Client: What chemical problem does this site on the DUF7693 domain-containing protein from Burkholderiales pose for a minibinder?

The target is: MAGHLAAAEAAALIRELLAGTRALRRAGTGRPLVSVAVGEWAVEAGDATLVFFVDSASIDHVARIRLSDGREAGFADWLSRDGRNPLEFLDDGELVELEQRLHEL

My 64-residue starting binder is: SVVEEFERLKEYLLSQVPGSAKAKLIAKQYRGFISGAIAAGDYELAEEYYEFFKERAEEILAKN

Here is the predicted structure of the unmutated complex.
């Protein structure tokens, strides 16, 4: 049964990527992050789809996440329900590492 | 205006934590959110986004 995916849960999923406990892959037909001037850019985070909004080849925010169990949430949901978006939960070091790993894909 | 208040707080925040990736990210994000709300004519949403930014800025400054 689909349910709410909180901003903190989305952040925890991202921390699993940083910890190496969740696989991170470029989405099938995706292009490298450096090539994205502006727009959405998707990755596979284990069995989940994680879509970022990118500006000038830099991550701006998480646009949405869809889990294999059918739960899905996006930045508008996170701001209206939780008052925070997922990247706001990460500290400086985690944000730098995330950006670096995404650019390595 | 909300834009003037945002820019003043952003400038202060970035001056206080110039090396913070989080401060830069939050400033970039909320500038976009506020501008987008205003462009859509939703000034209440723009003010709500500014209040969220203010909370985040205060949290970052408190850790400094």
């Amino acid at each position: 049964m689909a349910g709410h995916l909180a901003a903190a849960e989305a952040a925890a999923l991202i921390r699993e990527l940083l910890a190496g406990t969740r696989a991170l892959r470029r989405a099938g037909t995706g292009r490298p992050l450096v090539s994205v001037a502006v727009g959405e850019w998707a990755v596979e985070a284990g069995d989940a789809t994680l879509v970022f909004f990118v500006d000038s080849a830099s991550i701006d925010h998480v646009a949405r996440i869809r889990l294999s169990d059918g739960r899905e949430a996006g930045f508008a949901d996170w701001l209206s329900r939780d008052g925070r978006n997922p990247l706001e939960f990460l500290d400086d070091g985690e944000l730098v590492e995330l950006e670096q790993r995404l650019h390595e894909l | 205006s909300v834009v003037e208040e945002f820019e003043r707080l952003k400038e202060y925040l970035l001056s206080q934590v110039p090396g913070s990736a989080k401060a830069k990210l939050i400033a970039k994000q909320y500038r976009g959110f506020i501008s987008g709300a205003i462009a859509a004519g939703d000034y209440e949403l723009a003010e709500e986004y500014y209040e969220f930014f203010k909370e985040r800025a205060e949290e970052i400054l408190a850790k400094n």

Consultant: The site mixes acidic side chains and exposed backbone with hydrophobic patches, so a binder must cover nonpolar surface while giving polar groups partners to replace water. All structures and binding effects here come from computation rather than measurement.

The binder's Ser20, Ala21 and Lys22, around the start of its second helix, hydrogen-bond to target Asp92. That helix continues across target Glu88 toward His61 and Phe75, while the third helix meets target Leu79, Gly83 and Arg84.

Client: What does Gly36 to Ala do in the binder's second helix?

Consultant: Predicted affinity rises, and this becomes the working design. Neither residue has a steady target contact, and binder Lys28 loses a hydrogen bond to the backbone of target Asp55, so contacts don't explain the gain. Alanine may stabilize the helix.

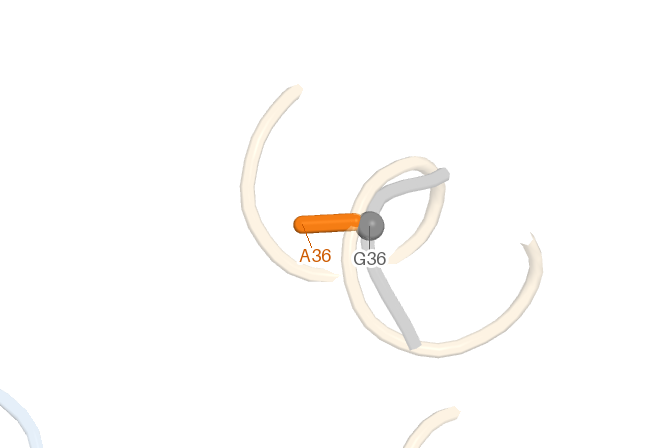
Gly36 to Ala, with old in gray and new in orange; target residues, blue elsewhere, are too distant to appear. In every panel, a dashed line is a polar contact in that particular model; the text follows the consensus of the predictions, so the two can differ.

Client: And Tyr30 to Phe, in the same helix?

Consultant: Predicted affinity falls sharply. Tyr30 lies against target Glu88 and hydrogen-bonds to it, whereas the new design cannot be reliably placed. Phenylalanine lacks only the hydroxyl, which suggests that this bond matters.

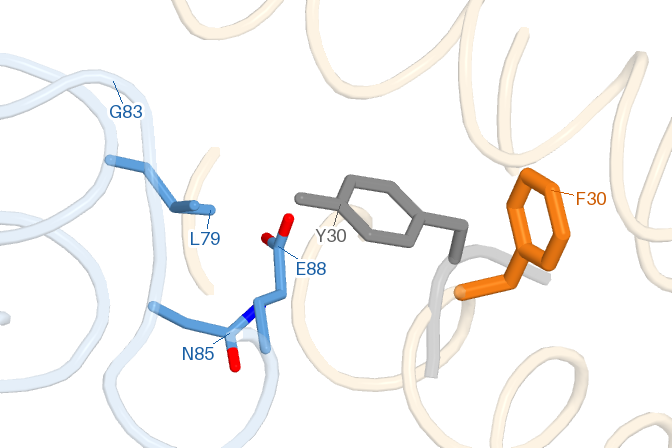
Tyr30 to Phe, near target Leu79, Asn85 and Glu88.

Client: What about Tyr30 to His and Phe33 to Ser, with Phe52 to Tyr in the third helix?

Consultant: The calculation strongly disfavors this design and finds no dependable binding arrangement. Besides Tyr30's bond, it puts at risk Phe33's packing against target His61, Phe75 and Leu79, and Phe52's against Leu79 and Gly83. Serine would cover much less surface, but the three effects can't be separated.

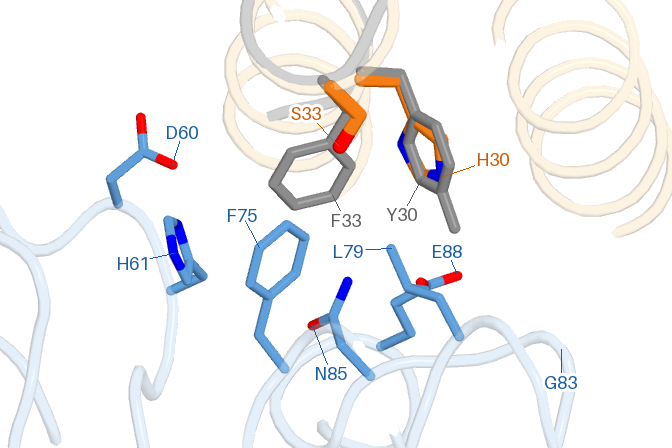
Phe33 to Ser and Tyr30 to His, overlaid on the earlier pose near target His61, Phe75, Leu79 and Glu88.

Client: How does Lys24 to Ile fare in the second helix?

Consultant: Predicted affinity is lower. Neither side chain steadily touches the target, so the interface offers no explanation.

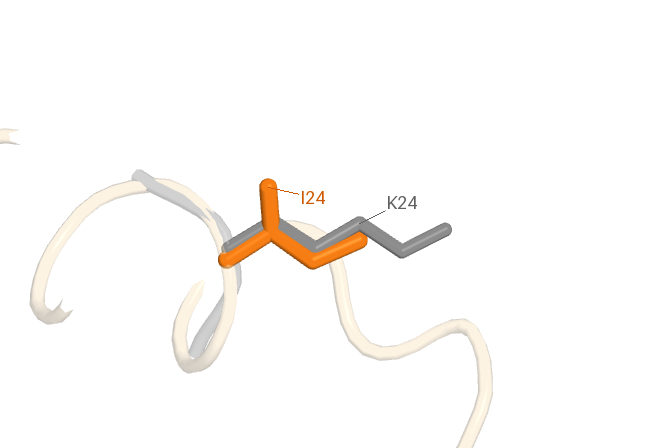
Lys24 to Ile, with no target residue near enough to show.

Client: And Lys22 to Trp?

Consultant: It is expected to be a much weaker binder. Lys22 hydrogen-bonds to the backbone of target Glu88 and Leu90 and rests against Glu88 and Leu95. With tryptophan, the binder's position is uncertain. A rigid ring probably can't imitate a flexible chain whose ammonium tip reaches backbone carbonyls.

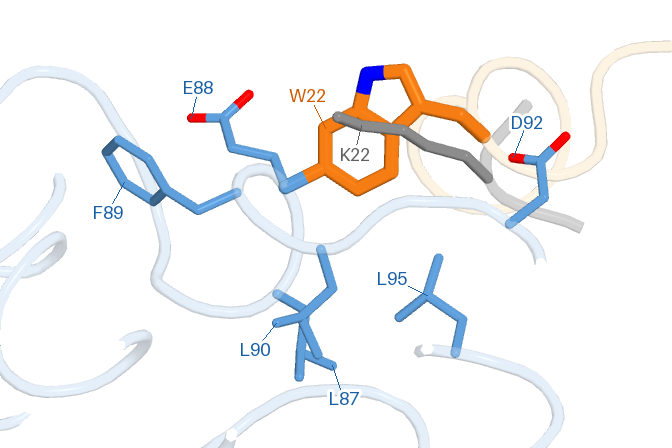
Lys22 to Trp, beside target Glu88, Leu90, Asp92 and Leu95.

Client: Suppose three neighbors change: Lys28 to Asn, Gln29 to Thr and Tyr30 to His.

Consultant: Predicted affinity falls. Position 28 trades packing against target Asp55 for a glancing contact with Asp60. Thr29 keeps glutamine's bond to the target's Asp60 backbone, loses that to Asn85, and adds an Asp60 side-chain bond and packing against His61 and Phe75. His30 only grazes target Asn85 and Glu88. Losing tyrosine's bond may contribute, though binder Lys22 and Phe33 also lose contacts.

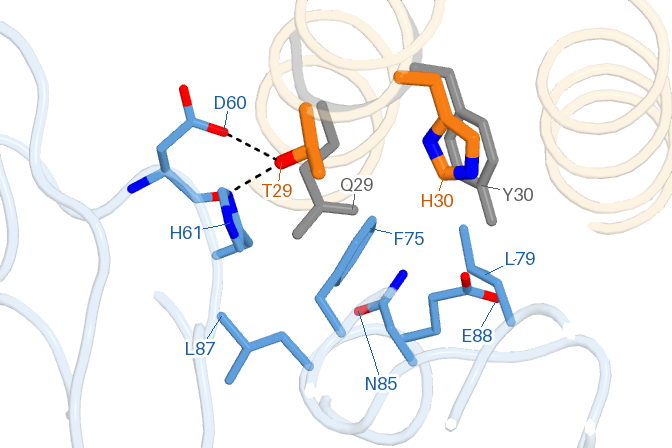
Gln29 to Thr and Tyr30 to His, with target Asp60, His61, Asn85 and Glu88.

Client: What of Ala21 to Ser, Leu25 to His and Lys28 to Leu, along the second helix?

Consultant: By the model, this design is far less likely to bind, and no clear complex emerges. Ala21 meets target Asp92, Leu25 covers Leu87 and Leu95, and Lys28 touches Asp55. Polar histidine may suit the target's leucines poorly, and leucine its aspartate, but neither is tested alone.

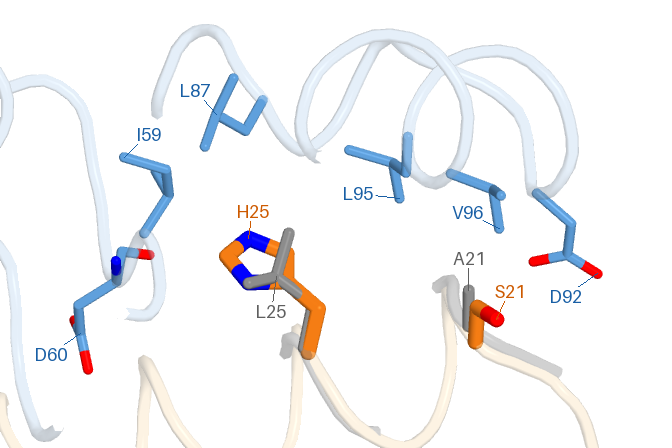
Leu25 to His and Ala21 to Ser, laid onto the earlier pose near target Leu87, Asp92 and Leu95.

Client: And Phe52 to Gln by itself?

Consultant: The calculation disfavors it. The ring covers target Leu79 and Gly83, while glutamine makes no lasting contact. Binder Tyr30 also loses target Glu88, and Tyr49 loses Leu79, so the ring may support its neighbors. New contacts, including a salt bridge from binder Lys28 to target Asp60, apparently don't compensate.

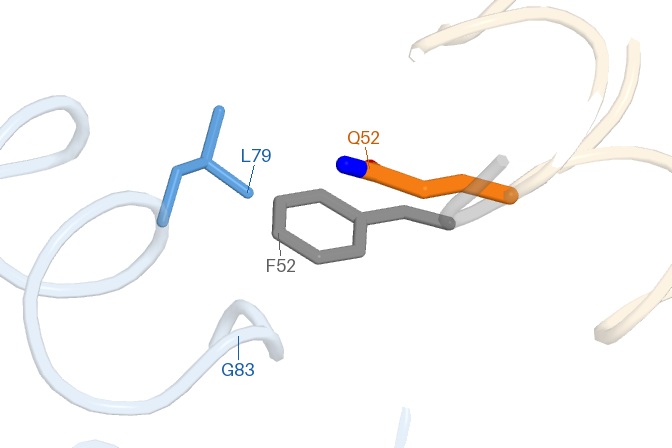
Phe52 to Gln, opposite target Leu79 and Gly83.

Client: What if Lys22 to Asp joins Phe52 to Thr and Arg56 to Ile?

Consultant: Predicted affinity drops steeply, with no trustworthy placement. Aspartate can't donate lysine's side-chain hydrogen bonds and brings negative charge to an acidic patch. The third helix also gives up Phe52's ring and Arg56's salt bridge to target Glu88, so the cause may be shared.

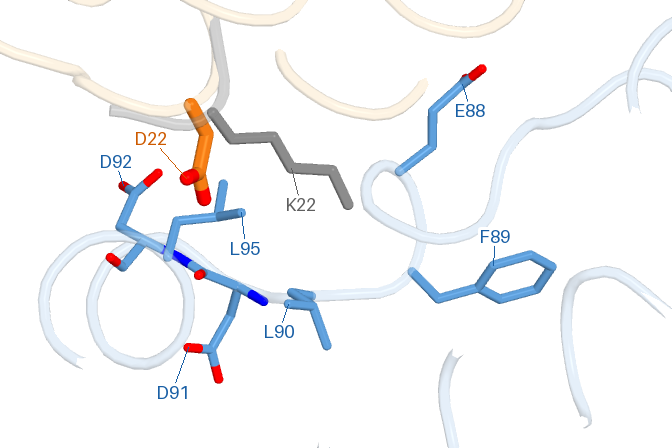
Lys22 to Asp, superimposed on the earlier pose near target Glu88, Asp91 and Asp92.

Client: How about Lys28 to Arg, Gln29 to Met and Ala36 to Glu?

Consultant: Predicted affinity is much higher, and all three enter the working design. Where Lys28 touches target Asp55, Arg28 forms a salt bridge with Asp60 and bonds to the Ile59 backbone. Met29 exchanges glutamine's hydrogen bonds for packing against target Asp60, His61, Asn85 and Glu88. Glu36 just brushes target Phe75, while binder Ile26 and Tyr30 gain packing against Glu88 and Leu79, respectively. Charge pairing and a closer fit plausibly help, but no single substitution can take the credit.

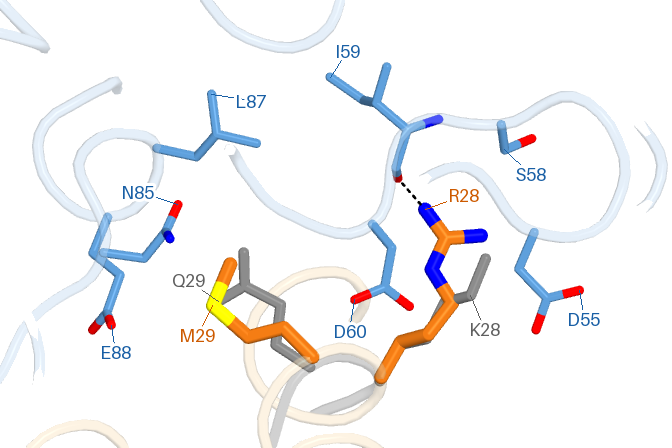
Gln29 to Met and Lys28 to Arg, with target Ile59, Asp60, Asn85 and Glu88.

Client: From there, what do Lys22 to Phe, Arg28 to Phe and Arg56 to Val do?

Consultant: A far weaker binder is expected, and its orientation is unresolved. These nonpolar side chains can't supply Lys22's hydrogen bonds or the arginines' salt bridges to target Asp60 and Glu88. Removing so much positive charge probably suits this acidic surface badly.

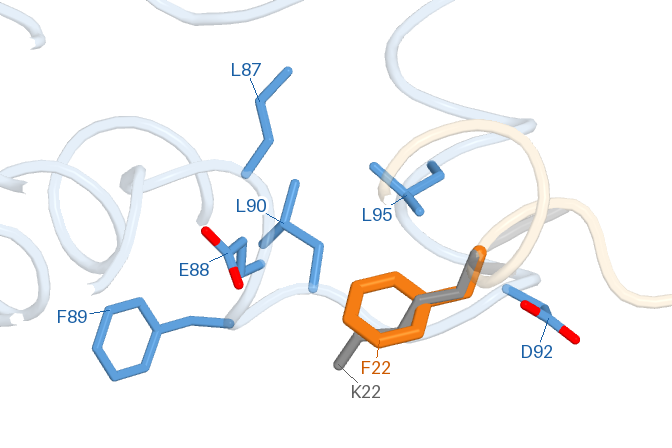
Lys22 to Phe, overlaid on the earlier pose beside target Glu88, Leu90 and Leu95.

Client: And Lys22 to Arg, Phe52 to Ile and Arg56 to Lys?

Consultant: Predicted affinity is much lower, although charge is conserved. Arg22 keeps bonds to target Glu88 and Asp92 but loses the Leu90 bond and lysine's packing. Ile52 reaches target Gly83 but not Leu79, while Lys56 retains most of arginine's contacts. Binder Ser20 also loses its bond to Asp92. Shape seems to matter as well as charge.

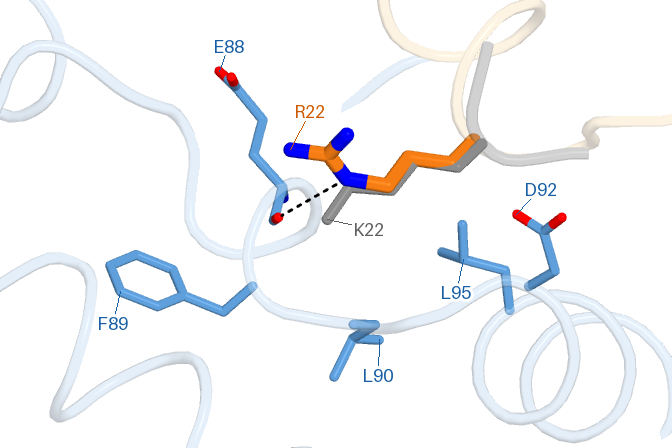
Lys22 to Arg, near target Glu88, Leu90 and Asp92.

Client: What happens with Met29 to Phe?

Consultant: It is heavily disfavored by the calculation, which yields no convincing complex. Methionine fits among target Asp60, His61, Asn85 and Glu88. Glutamine and threonine also find room there, so the ring may be too bulky.

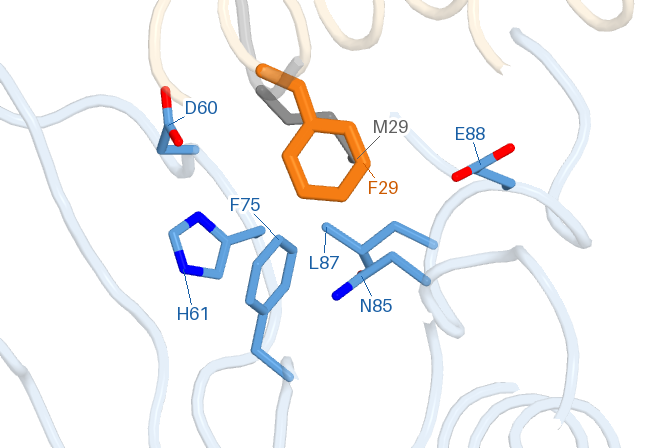
Met29 to Phe, among target Asp60, His61, Asn85 and Glu88.

Client: And Tyr49 to Gln, in the third helix?

Consultant: The model makes this design less likely to bind. Tyrosine rests on target Leu79, which glutamine hardly reaches, and binder Ile26 and Met29 each lose some packing. A broad ring probably covers the leucine better.

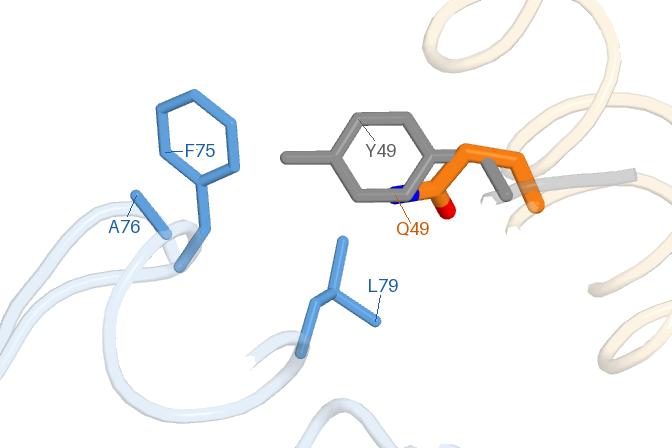
Tyr49 to Gln, with target Phe75, Ala76 and Leu79.

Client: What about Arg56 to Met?

Consultant: Predicted affinity rises, so Met56 joins the working design. Arginine pairs with target Glu88 and bonds to the Gly83 backbone, but sits near the target's positive Arg84. Methionine gives up those polar bonds and still lies against Arg84 and Glu88. Relief of charge repulsion may outweigh the loss.

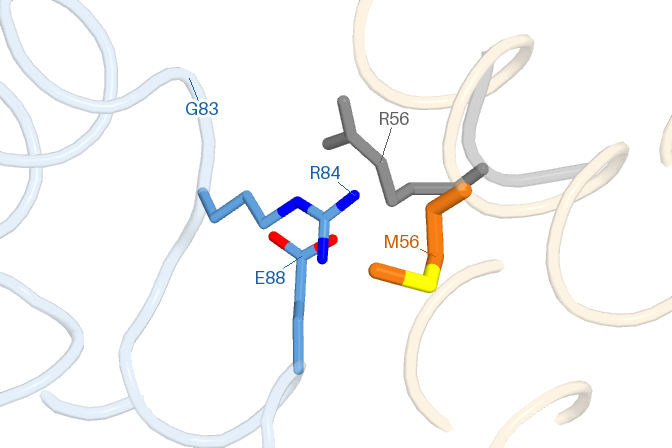
Arg56 to Met, beside target Gly83, Arg84 and Glu88.

Client: And Leu25 to Phe and Met29 to Gln, with Glu59 to Arg in the third helix?

Consultant: Predicted affinity falls a long way, and the bound geometry is unclear. Phenylalanine may crowd target Leu87 and Leu95, and glutamine may forfeit methionine's packing. Arg59 replaces a salt bridge to target Arg84 with a like charge. Any of these could contribute.

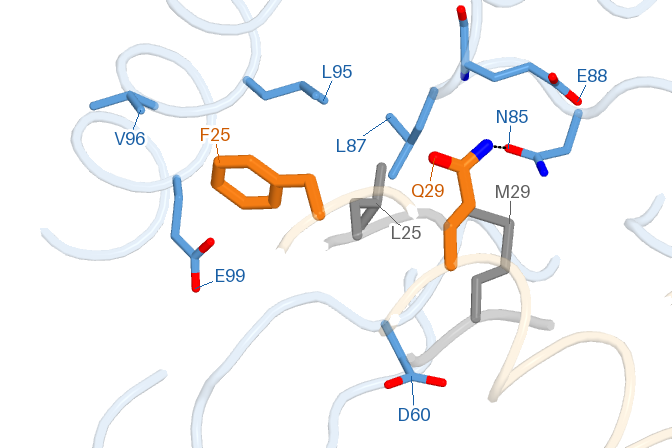
Met29 to Gln and Leu25 to Phe, near target Asp60, Asn85, Leu87 and Leu95.

Client: Which design comes out best?

Consultant: The one carrying Lys28 to Arg, Gln29 to Met, Gly36 to Glu by way of alanine, and Arg56 to Met. Its predicted affinity is far higher than the starting design's, and its interface is modelled with confidence.

Its sequence is: SVVEEFERLKEYLLSQVPGSAKAKLIARMYRGFISEAIAAGDYELAEEYYEFFKEMAEEILAKN

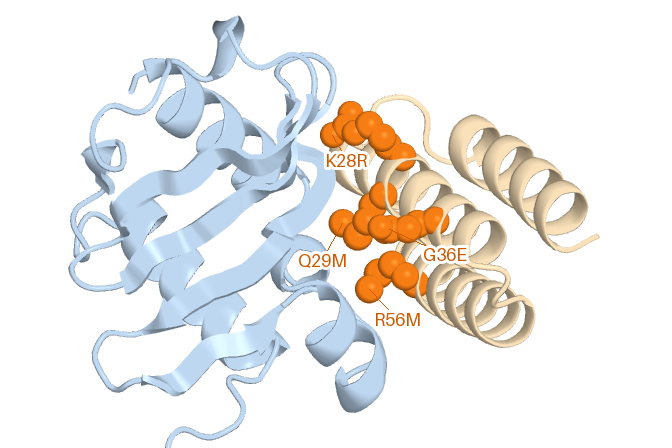
The whole final complex, with the target pale blue, the binder pale orange and side chains that differ from the start as orange spheres.

Client: So what does this target want from a binder?

Consultant: The predictions favor well-placed hydrogen-bond donors: binder Lys22 for the target backbone at Glu88 and Leu90, Tyr30 for Glu88, and the start of the second helix for Asp92. They favor aromatic rings at binder positions 49 and 52 over target Leu79. Binder Leu25 and Phe33 provide further hydrophobic cover, and Arg28 with flexible Met29 suits the area around target Asp60, though support for these four comes mainly from combined substitutions. Near target Arg84, the favored design offers neutral Met56 and acidic Glu59.

The calculations argue against bulky rings at binder positions 22 and 29, removing Tyr30's hydroxyl, glutamine at 49 or 52, isoleucine at 24, and probably positive charge beside target Arg84.